The target is an HPr family phosphocarrier protein from Bacillaceae: MILSQIIVNIPRGLQARNTCRLYVIASSFECNIHIIYKGITCEMDLMDIMNLNVLERDELTLVANGKDEKDAISTLKKFLSEGKFSFNNN

The starting nanobody, numbered sequentially along the chain rather than by an antibody scheme: QVQLVESGGGLVQAGGSLRLSCAASGRTDDLHAVGWFRQAQGKEREFVATINLFSGRTYYTNSVKGRFTISRDDATNTVYLQMNSLKPEDTAIYYCAAQDPSSVTPLKSPSLAAYWGQGTQVTVSS

Here is the predicted structure of the unmutated complex.
């Protein structure tokens, strides 16, 4: 199990499009992933994450538990902190 | 949008090898998966191999397992299909396909592809 505290540094935070991207990235991994934000534990569910209303420069904790937990945290951190996505050309 | 350009097809003798390339350009940041499909004359387009662009997980149709390897190069936005031990039954037009984030289901069906290349011919002679 890995806990990673991350400052969200993507434009407009986790609004609808960025939440969809987060959900798709997380779904690519086999490990269990959830978010802790302002004391609220949130499973990797599209509507629940949108309802957190995470803003740019907010802090959250990612929790990953499973065989690919290291790769999941690394990939999700790149997305949330650096704005990097699949091929990362744009 | 996204453009996919296949290359590397050609004529090869049975037992030989070819490497197909699929170069992706345009809005590639939303791509979820890239895969290869093939269509032999008189048959429907069928799944060959796919790679998830986030986890790197790969999927293969049974008839190519152990002979074909799908891989990626993020620096060039290119996905490869290394085809070894080729058989006449592998003769087909090979298409590159890409999946956007509208579905989390692995790209193993033509109906799941959002983008298609124009195809490259692979002919395996005996």

Every structure and outcome here is a computed prediction, with no measured affinity behind it.

## Ser55Val and Pro101Asp

Are the binder swaps Ser55Val and Pro101Asp, made together, an upgrade? No, they are a predicted downgrade from the parent sequence, meaning the best design so far. Ser55 in CDR2 hydrogen-bonds to the backbone of target Ser28 and lies against Ser28 and Phe29, while Pro101 in CDR3 rests on target Val24. Valine lacks the hydroxyl, and aspartate could bring charge to a greasy spot. The variant has no reliable modelled pose, and either swap could be responsible.

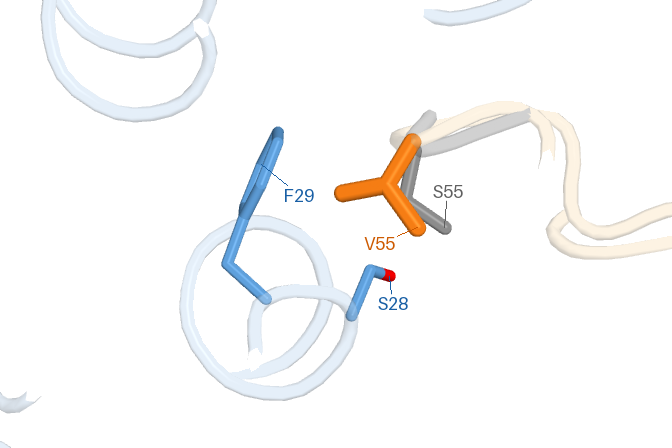
Ser55Val by target Ser28 and Phe29, with the variant overlaid on the earlier pose, the old side chain gray, the new one orange and target residues blue. Dashes in these pictures mark polar contacts in a single prediction; the text goes by what most predictions agree on, which may be fewer bonds.

## Ser55Asn

Could you say whether Ser55Asn is a favourable change for binding? It is predicted to be unfavourable, so the parent sequence stays. Asparagine can donate hydrogen bonds, but its longer side chain may not meet the target's Ser28 backbone as serine does. With no trustworthy pose, that remains an inference.

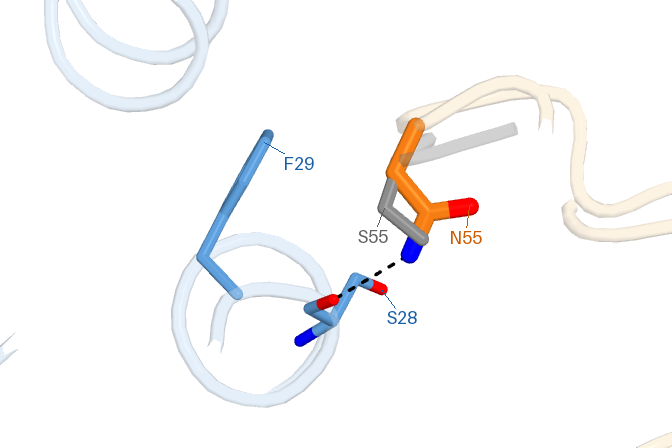
Ser55Asn beside target Ser28 and Phe29.

## Phe54Thr

Is Phe54Thr an upgrade over the parent sequence? No, it is a computed downgrade and is dropped. The CDR2 phenylalanine nestles among target Ile25, Ser28, Phe85 and Ser86. Threonine is probably too small and polar to cover this largely hydrophobic patch, though the variant's placement is uncertain.

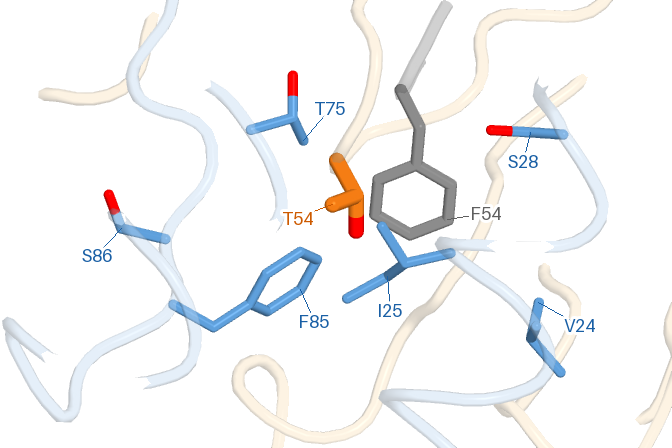
Phe54Thr among target Ile25, Ser28, Phe85 and Ser86.

## Asp29Ala

With Asp29Ala, would the binder hold the target more firmly? No, it is expected to hold about as firmly as before, and the swap is not kept. Asp29 in CDR1 touches target Phe85 and forms a backbone hydrogen bond with Ser86. Alanine could preserve such a bond, but the variant cannot be positioned with confidence.

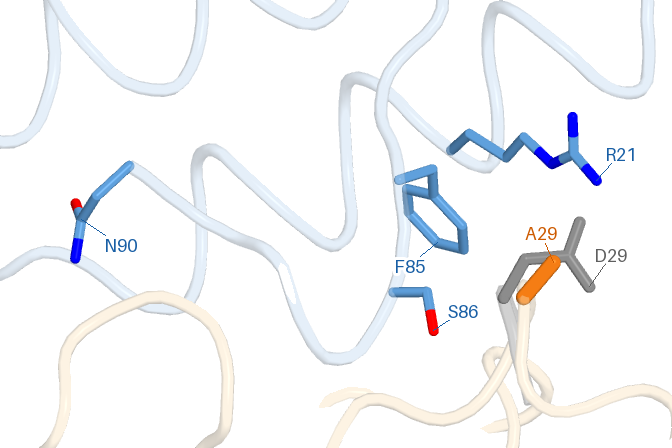
Asp29Ala near target Phe85 and Ser86.

## Phe54Tyr and Pro101Met

Is the variant with Phe54Tyr and Pro101Met a stronger binder? Yes, it is predicted to be far stronger, and it becomes the parent sequence. Where proline reaches only target Val24, the long, flexible methionine spreads across Cys20, Arg21 and Val24, plausibly burying more nonpolar surface.

Tyr54 keeps target Ile25 and Phe85 and adds Thr75, but leaves Ser28 and Ser86. Hydrogen bonds from the binder's Leu31 backbone to target Ser86 and from binder Asn52 to target Ser28 also disappear. This variant alone cannot divide the credit between the swaps.

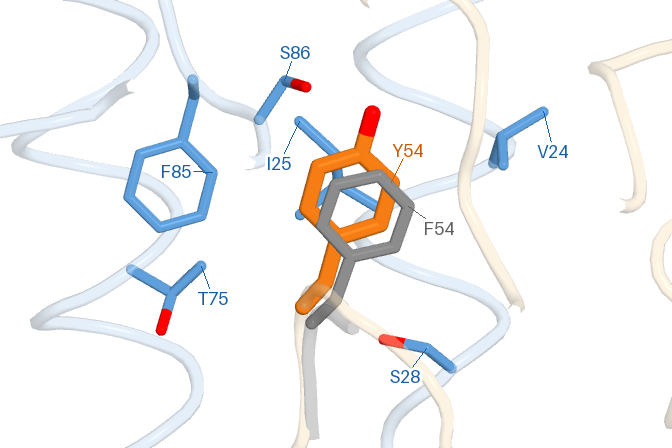
Phe54Tyr among target Ile25, Thr75 and Phe85.

## Ser55Gln and Met101Trp

Do Ser55Gln and Met101Trp together tend to improve or spoil binding? They are predicted to spoil it badly, and neither is kept. Glutamine may overshoot serine's hydrogen bond to the target's Ser28 backbone, and rigid tryptophan may not fit where methionine follows target Cys20, Arg21 and Val24. No dependable pose emerges, and the blame cannot be assigned to one swap.

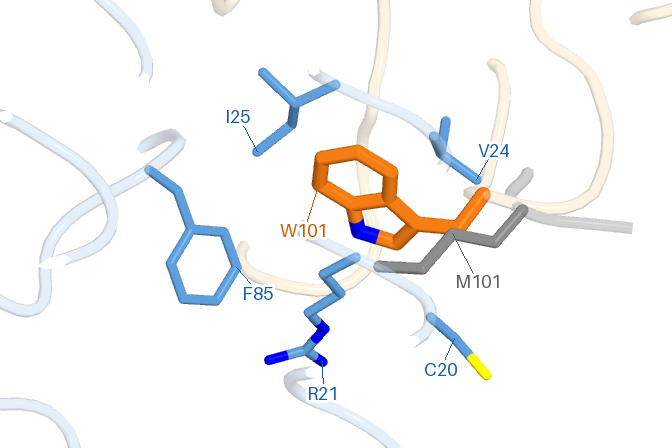
Met101Trp beside target Cys20, Arg21 and Val24.

## Thr28Ser and Leu31Gly

Is the CDR1 pair Thr28Ser and Leu31Gly an upgrade? No, it is more of a predicted sidegrade, so the parent sequence stands. Thr28 has a backbone hydrogen bond with target Ser86 and Leu31 only grazes target Phe87, while neither replacement keeps a lasting contact.

Binder Ala24 also leaves target Phe87, and binder Asp30 loses its salt bridge to target Arg21. Meanwhile, binder Asn52 regains its hydrogen bond to target Ser28, which Tyr54 now touches too. The gains in CDR2 may offset the losses around CDR1.

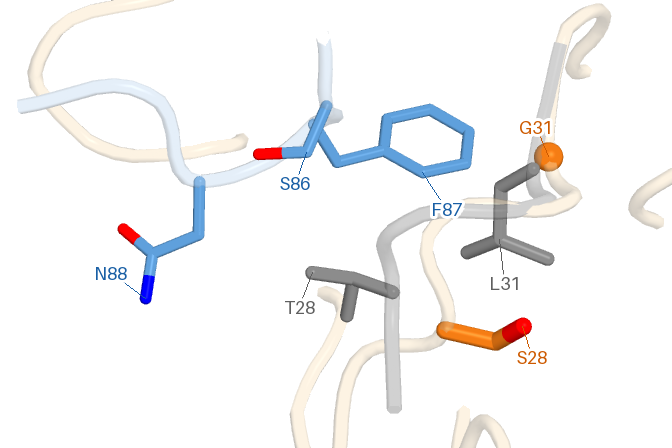
Thr28Ser and Leu31Gly near target Ser86, Phe87 and Asn88.

## Arg27Glu

Would you call Arg27Glu favourable for binding? The prediction is neutral, and the swap is left behind. Arg27 in CDR1 sits near target Arg17, so reversing its charge might seem to turn repulsion into attraction. But the glutamate forms no stable contact, and the original repulsion may be weak, as it often is between water-exposed charges.

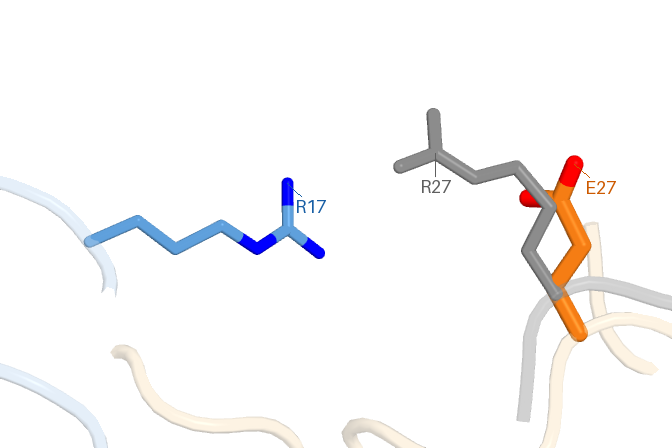
Arg27Glu near target Arg17.

## Ser55Arg

Is Ser55Arg an upgrade over the parent sequence? No, it is a large computed downgrade and is discarded. The small hydroxyl that bonds to the target's Ser28 backbone gives way to a long, charged side chain. Arginine presumably cannot reproduce that close fit against target Ser28 and Phe29, but no credible pose is available to check.

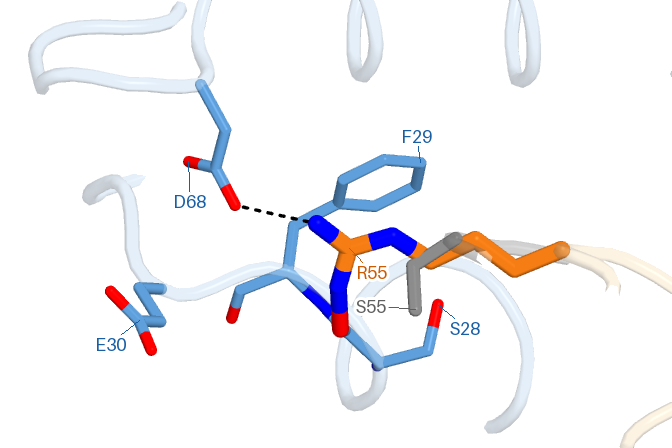
Ser55Arg near target Ser28, Phe29, Glu30 and Asp68.

## Ser55Tyr

Would Ser55Tyr give the binder a firmer grip? No, the modelled grip is about the same, and serine stays. Tyrosine abandons target Ser28 and Phe29 to lie against target Asp71 and hydrogen-bond to it. Binder Arg57 loses its contact and salt bridge with target Glu30.

In CDR1, Thr28 gains a hydrogen bond to the target's Asn88 backbone, Asp29 touches target Asn89, and the Leu31 backbone bonds to target Ser86 again. Bulk at position 55 is therefore not always costly, apparently because a shifted pose can supply other partners.

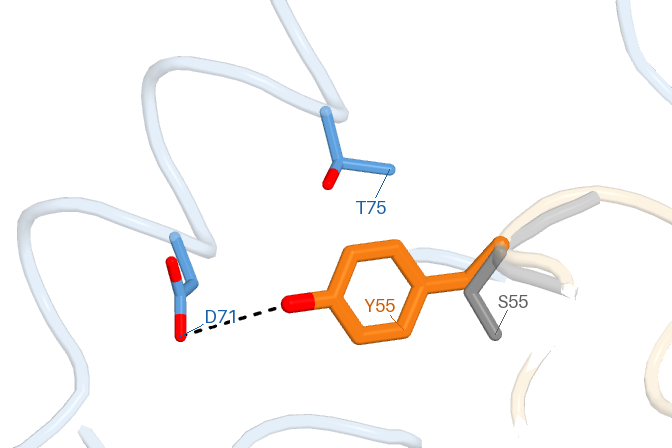
Ser55Tyr near target Asp71 and Thr75, with the old binder overlaid on the new pose.

## Arg27Val

Is the Arg27Val variant a stronger binder? No, it is predicted to bind about as well, and the parent sequence is unchanged. Valine removes the positive charge near target Arg17 without finding a steady partner. With positive, negative and nonpolar side chains faring alike, binder position 27 seems to contribute little.

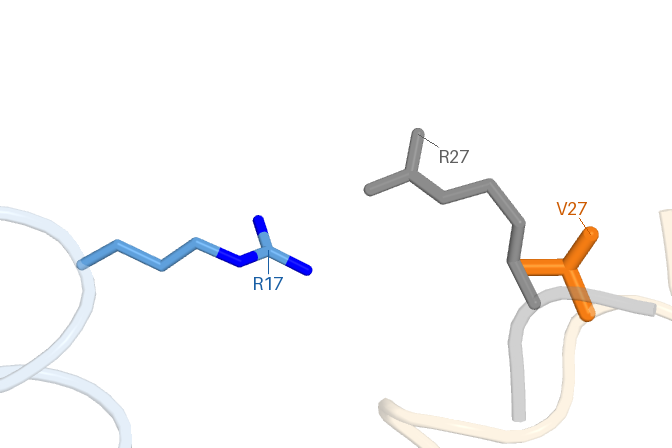
Arg27Val near target Arg17.

## Leu53Ile

Does Leu53Ile tend to improve or spoil binding? It is expected to spoil it, so leucine is retained. Both isomers sit in CDR2 against target Phe87, but in the variant binder Met101 loses touch with target Arg21. Isoleucine branches closer to the backbone and might nudge the loop, although the contacts do not clearly explain the decline.

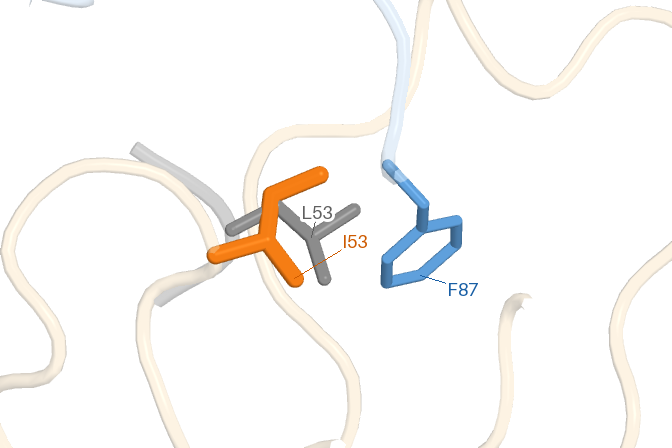
Leu53Ile against target Phe87.

## Tyr54Glu

Is Tyr54Glu an upgrade? No, it is a steep predicted downgrade and goes no further. The tyrosine ring covers target Ile25, Thr75 and Phe85, where glutamate would have to shed water with no positive partner among them. The variant has no convincing pose, but, like the earlier threonine, it suggests that this site needs a large hydrophobic face.

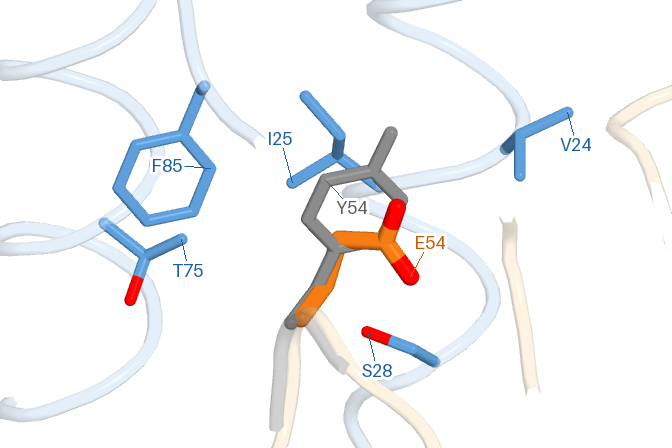
Tyr54Glu near target Ile25, Thr75 and Phe85, with the variant overlaid on the earlier pose.

## Arg57Pro

Can you tell whether Arg57Pro is a favourable change? It is computed to be highly unfavourable, and arginine stays. Arg57 in CDR2 lies against target Glu30 and forms a salt bridge with it, while the proline variant cannot be placed reliably. The Ser55Tyr variant gives up that bridge at no net cost, so proline's rigid backbone and missing amide hydrogen may also be distorting the loop.

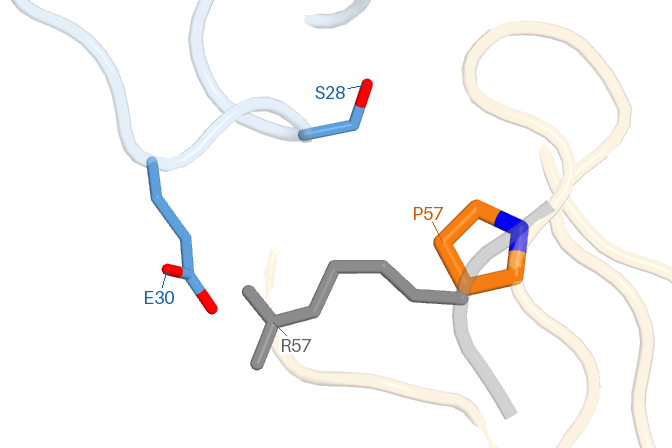
Arg57Pro near target Ser28 and Glu30.

## His32Asn

Is His32Asn an upgrade over the parent sequence? Yes, it is a predicted upgrade and becomes the new parent sequence. Both side chains rest on target Val24 from CDR1. With asparagine, binder Asn52 again touches and hydrogen-bonds to target Ser28, while binder Met101 slips off target Arg21. The smaller residue may let CDR2 settle closer, though the same bond returns with Thr28Ser and Leu31Gly without a net gain, so it may not be the whole explanation.

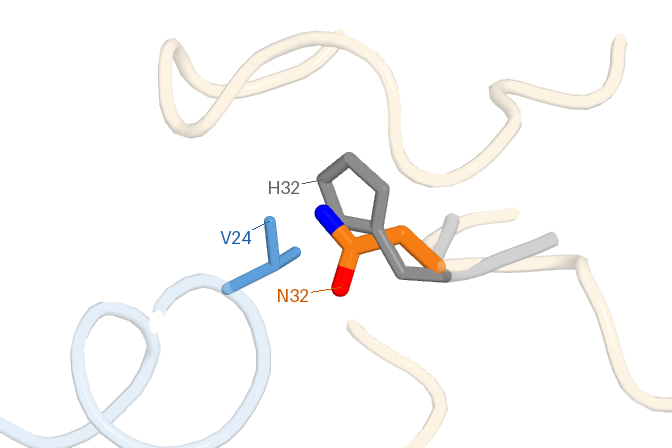
His32Asn against target Val24.

## Val104Arg

With Val104Arg, would the binder hold on more firmly? No, less firmly according to the prediction, so valine remains. Val104 in CDR3 fits against target Tyr23, Val24 and Ser27. Arginine keeps Tyr23 and Ser27 and adds a hydrogen bond to Tyr23, but loses Val24. Elsewhere, binder Val34 meets target Phe87 and binder Asp74 meets target Asn88. These additions apparently do not repay the loss of a compact hydrophobic contact.

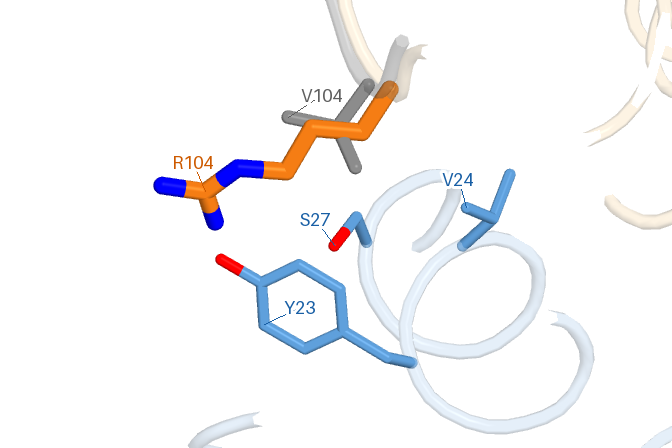
Val104Arg beside target Tyr23, Val24 and Ser27.

## Tyr54Phe

Is the Tyr54Phe variant a stronger binder? Yes, it is modelled as stronger and takes over as the parent sequence. Tyrosine by now touches only target Ile25 and Thr75, whereas phenylalanine reaches Phe85 and Ser86 as well. Binder Leu31 recovers its backbone hydrogen bond to target Ser86 and leans on Phe87, and binder Leu53 also meets Ser86.

Without the hydroxyl, the ring probably seats better in this hydrophobic patch. Since this restores the starting residue, it also suggests that Pro101Met drove the earlier joint gain, although binder position 32 has changed in between.

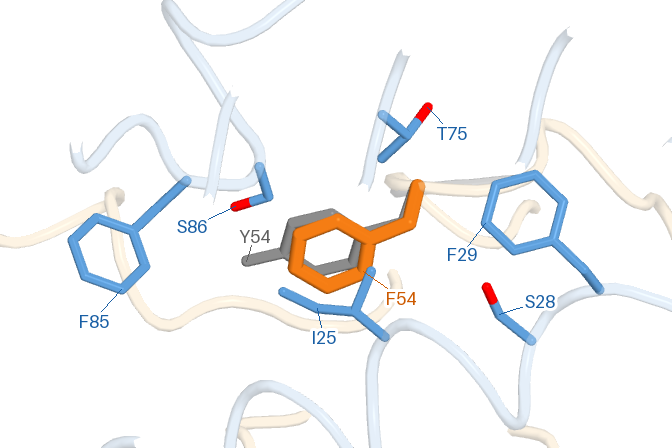
Tyr54Phe among target Ile25, Thr75, Phe85 and Ser86.

## Thr28Arg and Asp30Arg

Do Thr28Arg and Asp30Arg together tend to improve or spoil binding? They are predicted to spoil it, and neither is adopted. Thr28 has a backbone hydrogen bond with target Ser86 and touches Phe87, but its replacement makes no lasting contact. Arg30 touches target Phe85, yet trades aspartate's salt bridge with target Arg21 for a meeting of like charges.

Binder Asp29 also leaves target Phe85, and binder Leu31 loses target Ser86 and Phe87, although binder Asp74 now touches Phe87. Repulsion and a displaced CDR1 are plausible causes, but the swaps are not tested separately.

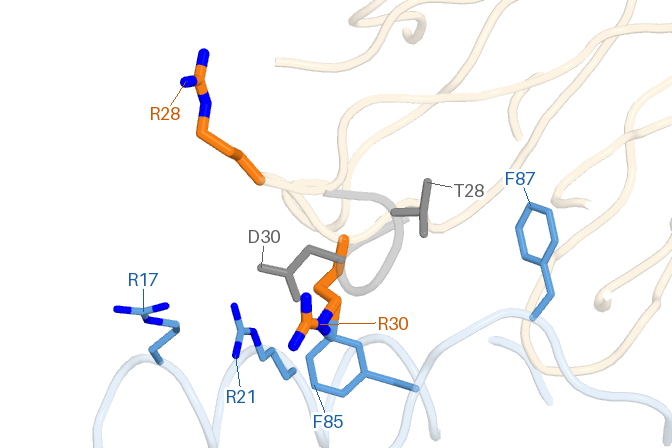
Thr28Arg and Asp30Arg near target Arg17, Arg21, Phe85 and Phe87.

## What the predictions favour

The best design overall differs from the start by His32Asn and Pro101Met, and is predicted to bind far better, with a confidently modelled interface: QVQLVESGGGLVQAGGSLRLSCAASGRTDDLNAVGWFRQAQGKEREFVATINLFSGRTYYTNSVKGRFTISRDDATNTVYLQMNSLKPEDTAIYYCAAQDMSSVTPLKSPSLAAYWGQGTQVTVSS

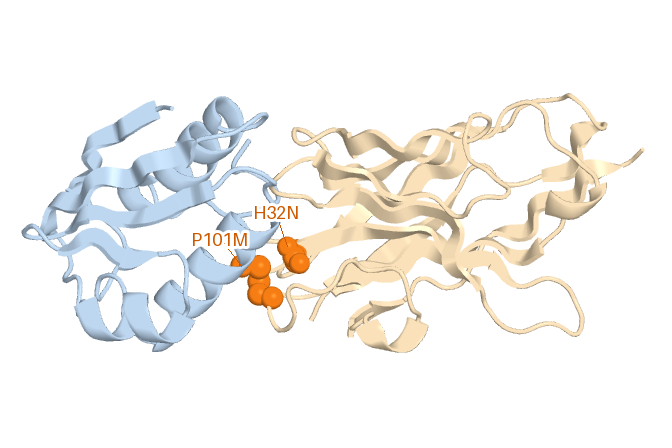
The whole final complex, with the target pale blue, the binder pale orange and side chains that differ from the start as orange spheres.

The predictions favour well-fitted nonpolar side chains at the centre of the interface. Binder Phe54 covers target Ile25, Thr75, Phe85 and Ser86, with Leu53 against target Ser86 and Phe87. Flexible Met101 lies along target Arg21, Val24 and Ile25, and compact Val104 meets target Tyr23, Val24 and Ser27. At binder position 32, also beside target Val24, asparagine is preferred to histidine.

Polar contacts frame this centre. Binder Asn52 and Ser55 hydrogen-bond to target Ser28, and binder Arg57 rests on target Glu30. The backbones of binder residues 28, 29 and 31 engage target Ser86, while binder Asp30 pairs with target Arg21. Binder position 27 appears tolerant.

On the binder, the predictions argue against small polar or charged residues at 54, isoleucine at 53, proline at 57, arginine at 104, and arginines at 28 and 30 together. At 55, they favour keeping serine, which only tyrosine matches among the swaps tried, and with different contacts.